User: The target is a LysR-family transcriptional regulator from Morganellaceae: MEKSRTTLDQWITLQAVVDYGGFAQAADVLHRTQSSISYTINKLEQTLGIEILSLEKRRAVLTTEGELLLTLSREVTEKALSLEKKAKKYQI

The starting design is a 63-residue minibinder: SNKERADRRLYKKVHAIAIKLLKDKKISDDEIAIVKKGANSSNKKVRRLGRLTLKLVKQQQAQ

Computed backbone of the complex, before any changes:
């Protein structure tokens, strides 16, 4: 059985940076520091050996691979949250 | 502009095809033609996606 090397928090953190328009905005929404957000995304990239975000004109921009991985990651995170919601129905 | 609109449409089409390939789904000859058009686009963003997607097409054909 293979174990996952990435975490849902890593993928959700990446989605927040993209969806909210930057590291500062994601930090505000997630109630984290910008350095914590940056560390999380760097760790994700190191684990996969792929550059997902690059710095272009003082902005974090999705790479081509990053855009494809981001799309796939939404299916994964949505399924994980859906599972948690289904389990919650059994609490009462 | 018309060119910007056409580039955005082509980008979206090539992106969807790339997702299909990454999910191990078969693509049609028409879809391969769209990927090749993307790979030869004058728009840098479309061209990069098109060339990456063309690599995925070739990998699937080798199976």

How does it sit on the target?

Reply: Its first and third helices cover a helical stretch of the target from Thr64 to Glu75. On binder helix 1, His15, Ala18, Ile19 and Leu22 gather around target Leu68, with some reaching Thr71 or Leu72. On helix 3, Leu49 meets target Thr64 and Leu68, and Leu52 meets Thr64 and Glu65. Binder Tyr11 hydrogen-bonds to target Glu67, while binder Lys45 and Lys23 form salt bridges with Glu67 and Glu75, respectively.

All structures and binding changes here are computed predictions, unconfirmed by measurement.

User: What happens with H15F and R48A together?

Reply: The pair is expected to help, and this design becomes the current lead. His15 lies against target Leu68 and Thr71 and hydrogen-bonds to the latter. Phe15 gives up that bond but keeps both contacts and adds Glu67, so a larger nonpolar ring may cover this patch better. Binder position 48 only grazes target Thr64 as either arginine or alanine. This step alone cannot divide the credit.

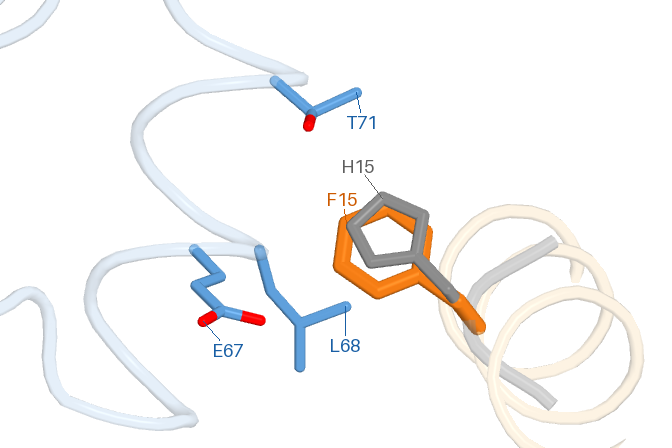
H15F is shown by target Glu67, Leu68 and Thr71, with the old side chain gray, the new one orange and target residues blue. The close-ups each come from a single predicted structure, whose polar contacts are dashed; only those that persist from model to model count as bonds in the text.

User: What about A18E?

Reply: It is expected to hurt badly, so Ala18 stays. The alanine's methyl group rests on target Leu68, whereas the glutamate variant has no reliable predicted placement. A longer, charged side chain probably fits poorly against that leucine.

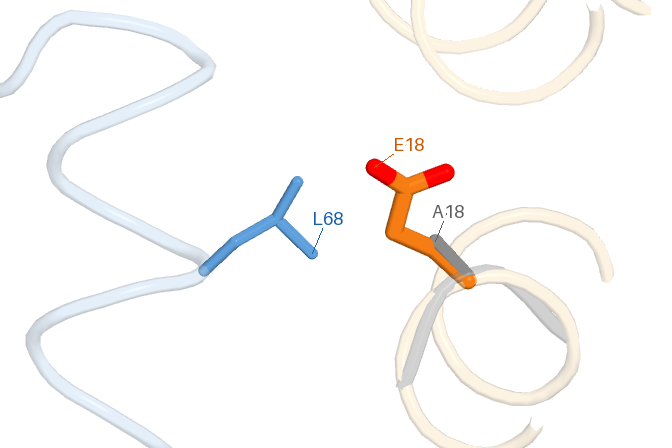
A18E is laid onto the earlier design's pose beside target Leu68.

User: And L56F, on helix 3?

Reply: This substitution is expected to help and joins the current lead. Leu56 makes no consistent contact with the target, and Phe56 just brushes target Leu68. The ring may extend the nonpolar surface, but so light a contact does not fully explain the gain.

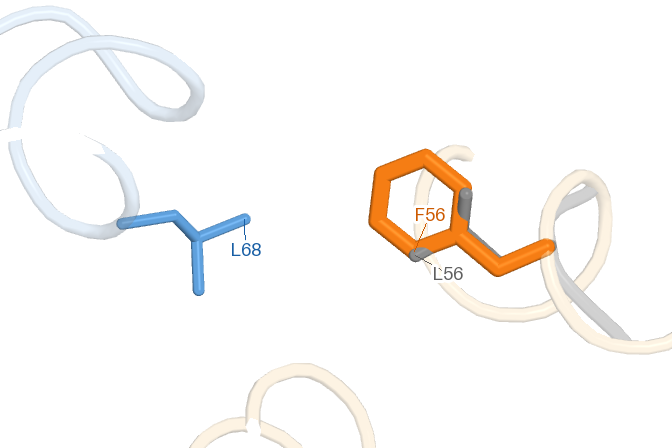
L56F is shown with target Leu68.

User: What does F15H do?

Reply: Restoring histidine is expected to hurt, so Phe15 remains. The hydrogen bond to target Thr71 returns and the ring's contact with Glu67 goes. Elsewhere, binder Leu52 and Phe56 gain packing on target Thr64 and Leu68, respectively, without rescuing the result. Because only position 15 changes, this step supports phenylalanine in its own right and suggests that its coverage is worth more than the hydrogen bond.

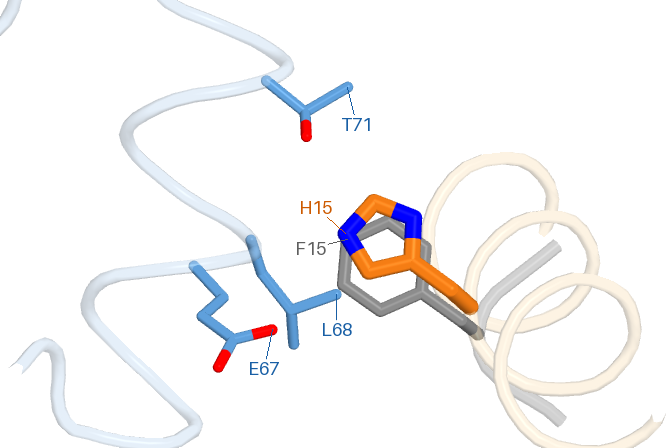
F15H is shown with target Glu67, Leu68 and Thr71.

User: How do F15Y and K23R fare?

Reply: Together they are expected to hurt, and neither is kept. The binder shifts: Tyr15 leaves the phenylalanine's patch for target Leu72 and Glu75, hydrogen-bonding to the Leu72 backbone. Arg23 loses the lysine's contact with Leu72 and its salt bridge to Glu75. Binder Tyr11 switches from target Glu67 to Glu75, Ala18 gains target Leu72, and Ile19 loses target Leu68 and Thr71. The new hydroxyl may favor a different seating, but either substitution could be responsible.

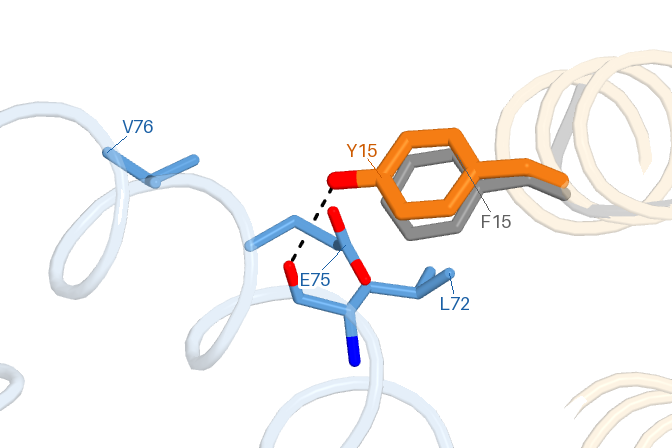
F15Y is shown with target Leu72, Glu75 and Val76, with the old binder laid onto the new pose.

User: What comes of L52Y?

Reply: Expect it to hurt a great deal; the current lead keeps Leu52. That leucine contacts target Glu65, while tyrosine also reaches Thr64 and Leu68. Meanwhile, binder Leu49 loses its hold on target Leu68. The bulky ring may crowd its neighbor, so touching more residues need not mean fitting better.

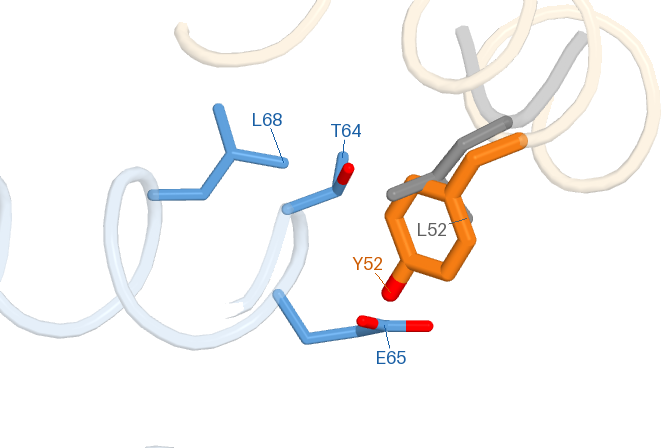
L52Y is shown with target Thr64, Glu65 and Leu68.

User: And L22G with L49M?

Reply: This pair is expected to hurt and is set aside. Leu22 covers target Leu68 and Leu72, but glycine holds neither. Met49 keeps the leucine's contacts with target Thr64 and Leu68, and binder Leu52 gains Thr64. Lost packing at position 22, along with glycine's poor support for a helix, is a plausible cause, though this step does not isolate it.

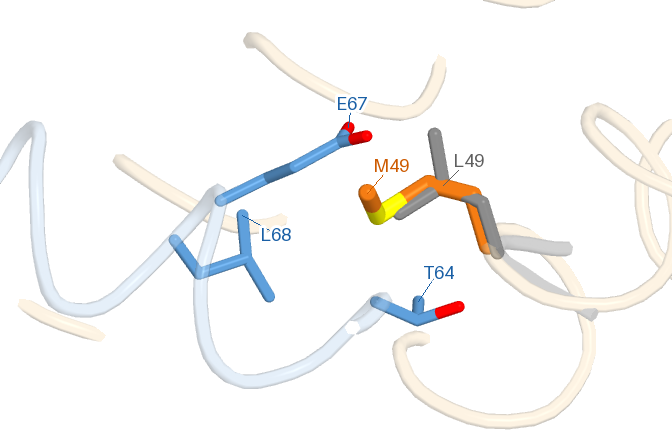
L49M is shown with target Thr64, Glu67 and Leu68.

User: What about L22P with K23L?

Reply: They are expected to hurt severely, leaving the current lead unchanged. Leu22 and Lys23 between them engage target Leu68, Leu72 and Glu75, and the variant finds no dependable pose. Proline may distort helix 1, and leucine cannot form the lysine's salt bridge, but their effects cannot be separated.

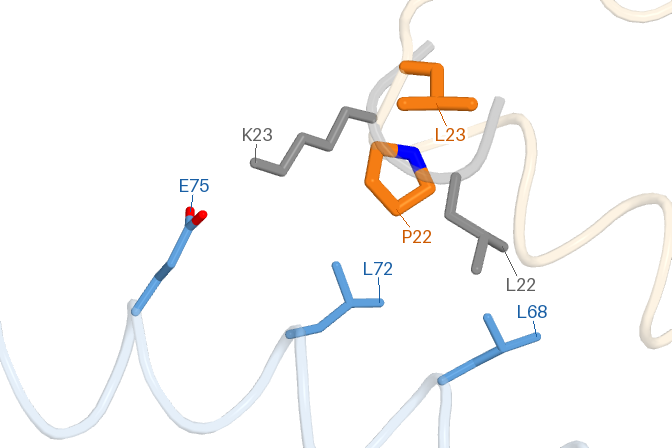
L22P and K23L are shown with target Leu68, Leu72 and Glu75.

User: How does A18T do?

Reply: Threonine is expected to hurt, so alanine stays. Both touch target Leu68, but with Thr18 present, binder Leu49 no longer does. A branched, partly polar side chain may disturb the close packing around the target's leucine.

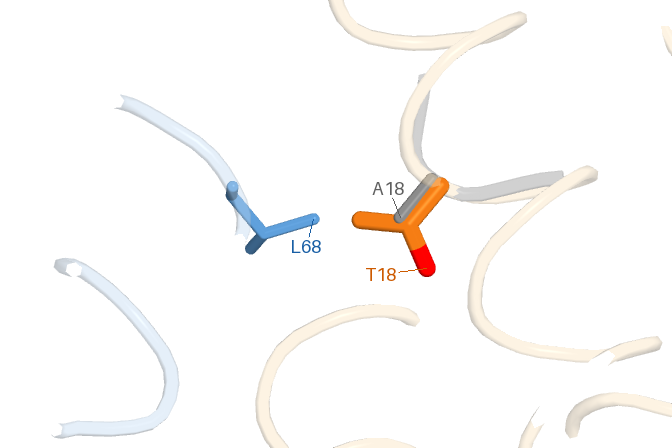
A18T is shown with target Leu68.

User: What does L49M do alone?

Reply: It is expected to help, and the current lead takes it on. Met49 contacts target Thr64 and Leu68 just as leucine does, but binder Leu52 now settles against Thr64 and binder Phe56 against Leu68. The flexible, unbranched methionine may let its neighbors sit closer. This also points to L22G as the harmful half of the earlier pair.

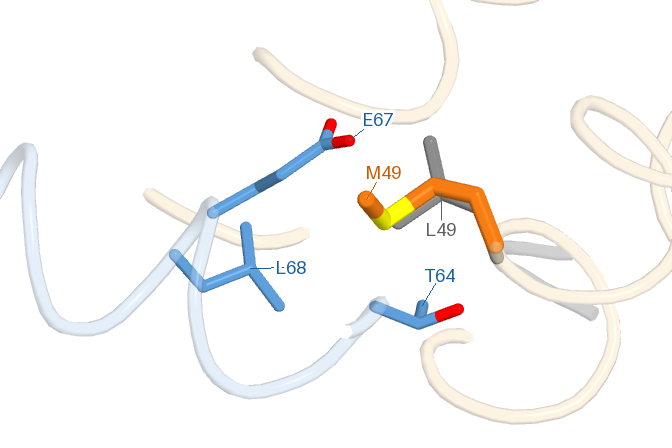
L49M is shown beside target Thr64, Glu67 and Leu68.

User: And K23H?

Reply: Little difference is expected, and Lys23 is retained. Histidine keeps the contact with target Leu72 and replaces the salt bridge to Glu75 with a hydrogen bond. Either kind of polar pairing seems to serve here.

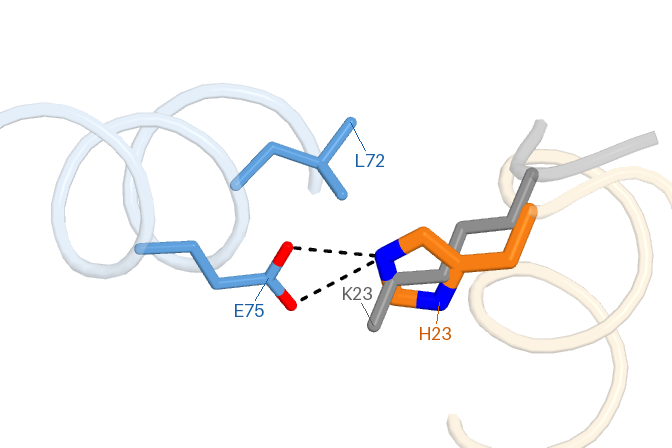
K23H is shown with target Leu72 and Glu75.

User: What happens with F15W?

Reply: This step is expected to hurt greatly, so Phe15 stays. Phenylalanine lies across target Glu67, Leu68 and Thr71, while the tryptophan variant cannot be placed with confidence. Its double ring is probably too large for the space.

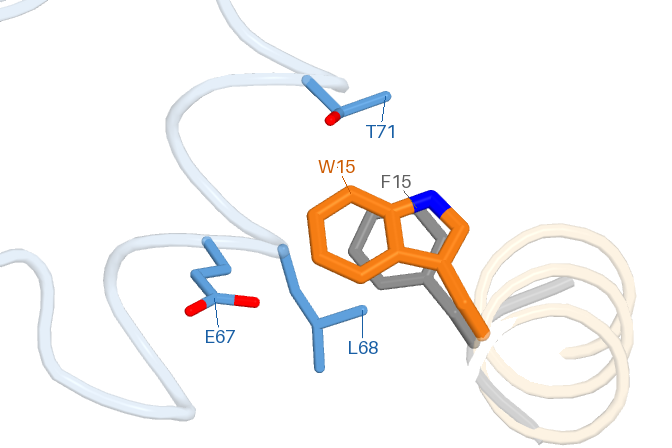
F15W is laid onto the earlier design's pose by target Glu67, Leu68 and Thr71.

User: How about Y11H?

Reply: Predicted binding is about the same, and the current lead keeps Tyr11. Histidine hydrogen-bonds to target Glu67 as tyrosine does, which may explain the tie. Binder Met49 also gains contact with Glu67, without evident benefit.

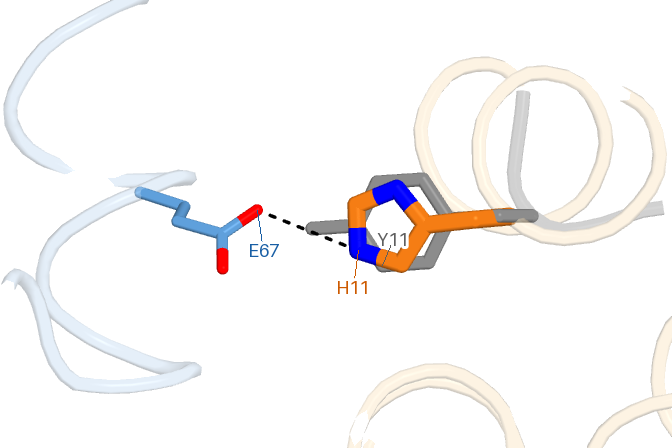
Y11H is shown with target Glu67.

User: And Y11K?

Reply: It is expected to be roughly neutral and is not adopted. Lys11 replaces the tyrosine's hydrogen bond with a salt bridge to target Glu67, and binder Met49 gains contact there too. However, binder Lys45 loses its own bridge to that glutamate, so one charge pair appears simply to replace another.

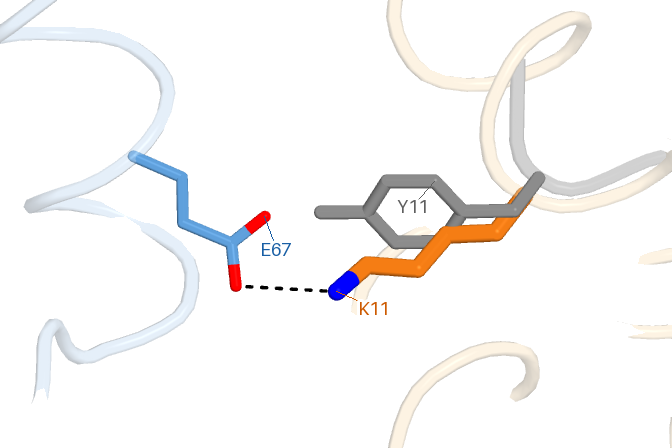
Y11K is shown with target Glu67.

User: What does A18Y do?

Reply: Tyrosine is expected to hurt sharply, and Ala18 remains. Alanine tucks against target Leu68, but this variant has no trustworthy pose. Taken with glutamate and threonine, the result suggests there is little room beyond a methyl group.

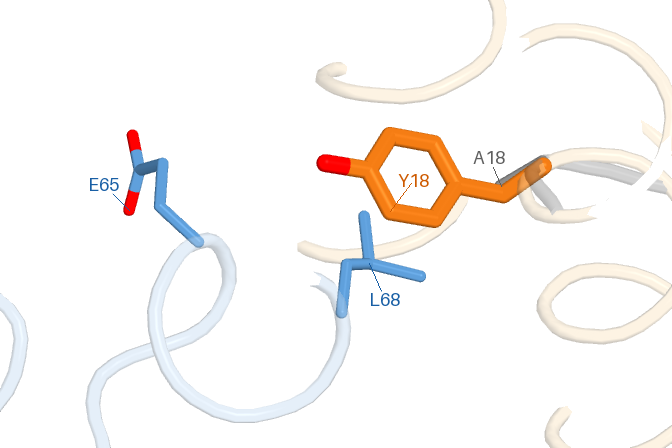
A18Y is laid onto the earlier design's pose near target Glu65 and Leu68.

User: How does L52I fare?

Reply: The substitution is expected to hurt, so Leu52 stays. Isoleucine keeps the leucine's contacts with target Thr64 and Glu65 and adds Leu68, so the contacts do not explain the loss. As with tyrosine, the side chain's shape may suit the site less well.

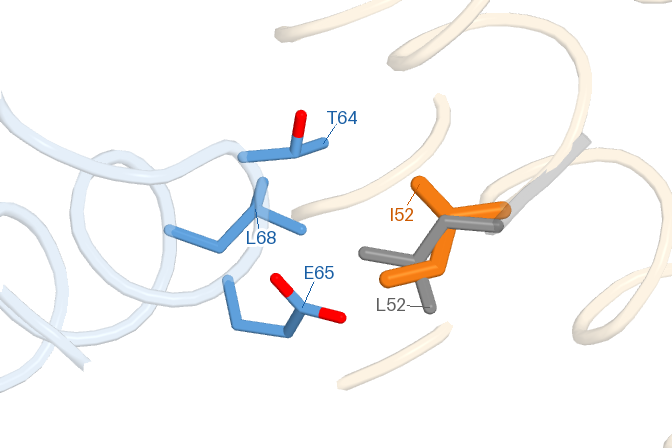
L52I is shown with target Thr64, Glu65 and Leu68.

User: And F56P?

Reply: It is expected to hurt heavily and is dropped. Phe56 rests against target Leu68 in the current lead, whereas proline makes no lasting contact. Proline also lacks the backbone hydrogen used in helical bonding, so it may disrupt helix 3.

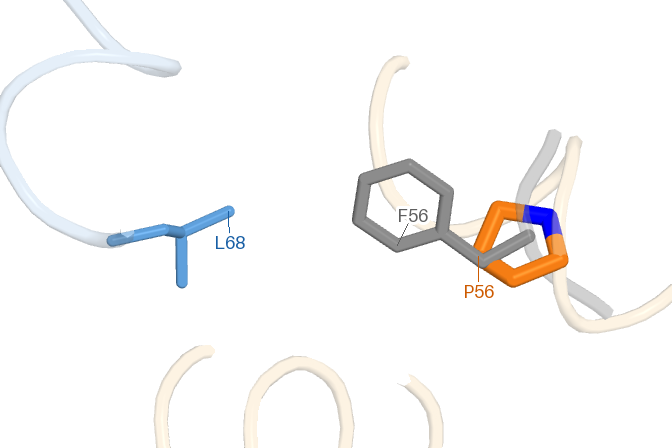
F56P is shown with target Leu68.

User: Which design comes out best overall?

Reply: The one carrying H15F, R48A, L49M and L56F: SNKERADRRLYKKVFAIAIKLLKDKKISDDEIAIVKKGANSSNKKVRAMGRLTLKFVKQQQAQ

It is predicted to bind far better than the starting design, and its interface is modelled with confidence.

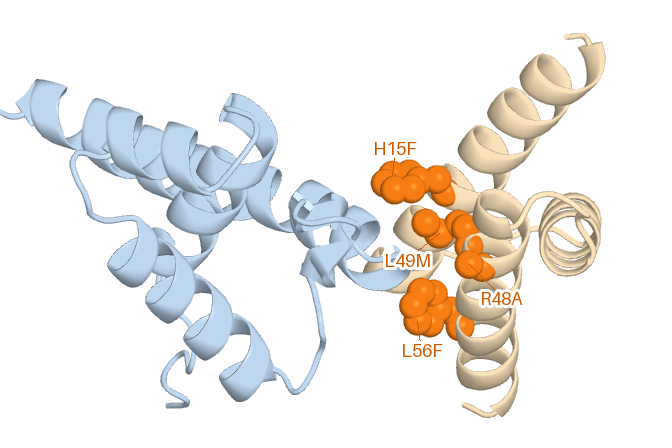
The final complex shows the target in pale blue and the binder in pale orange, with side chains that differ from the start as orange spheres.

User: What does this target want from a binder?

Reply: The predictions favor a closely fitted nonpolar cluster around target Leu68, extending to Thr64, Thr71 and Leu72. On binder helix 1, that means phenylalanine at 15, a small alanine at 18, and aliphatic side chains such as Ile19 and Leu22, although Ile19 is never varied. On helix 3, they favor flexible methionine at 49, leucine at 52 and phenylalanine at 56. Ala48 has no demonstrated benefit of its own.

Around this cluster, they favor polar partners for the target's glutamates, with more freedom of choice. Tyrosine, histidine or lysine at binder position 11 can engage target Glu67, which binder Lys45 also reaches. Lysine or histidine at binder position 23 can engage target Glu75.

They argue against larger residues at 18, histidine or tryptophan at 15, tyrosine or isoleucine at 52, and proline in the contacting helices. Glycine at 22 and tyrosine at 15 also look unfavorable, though each appears only alongside another substitution.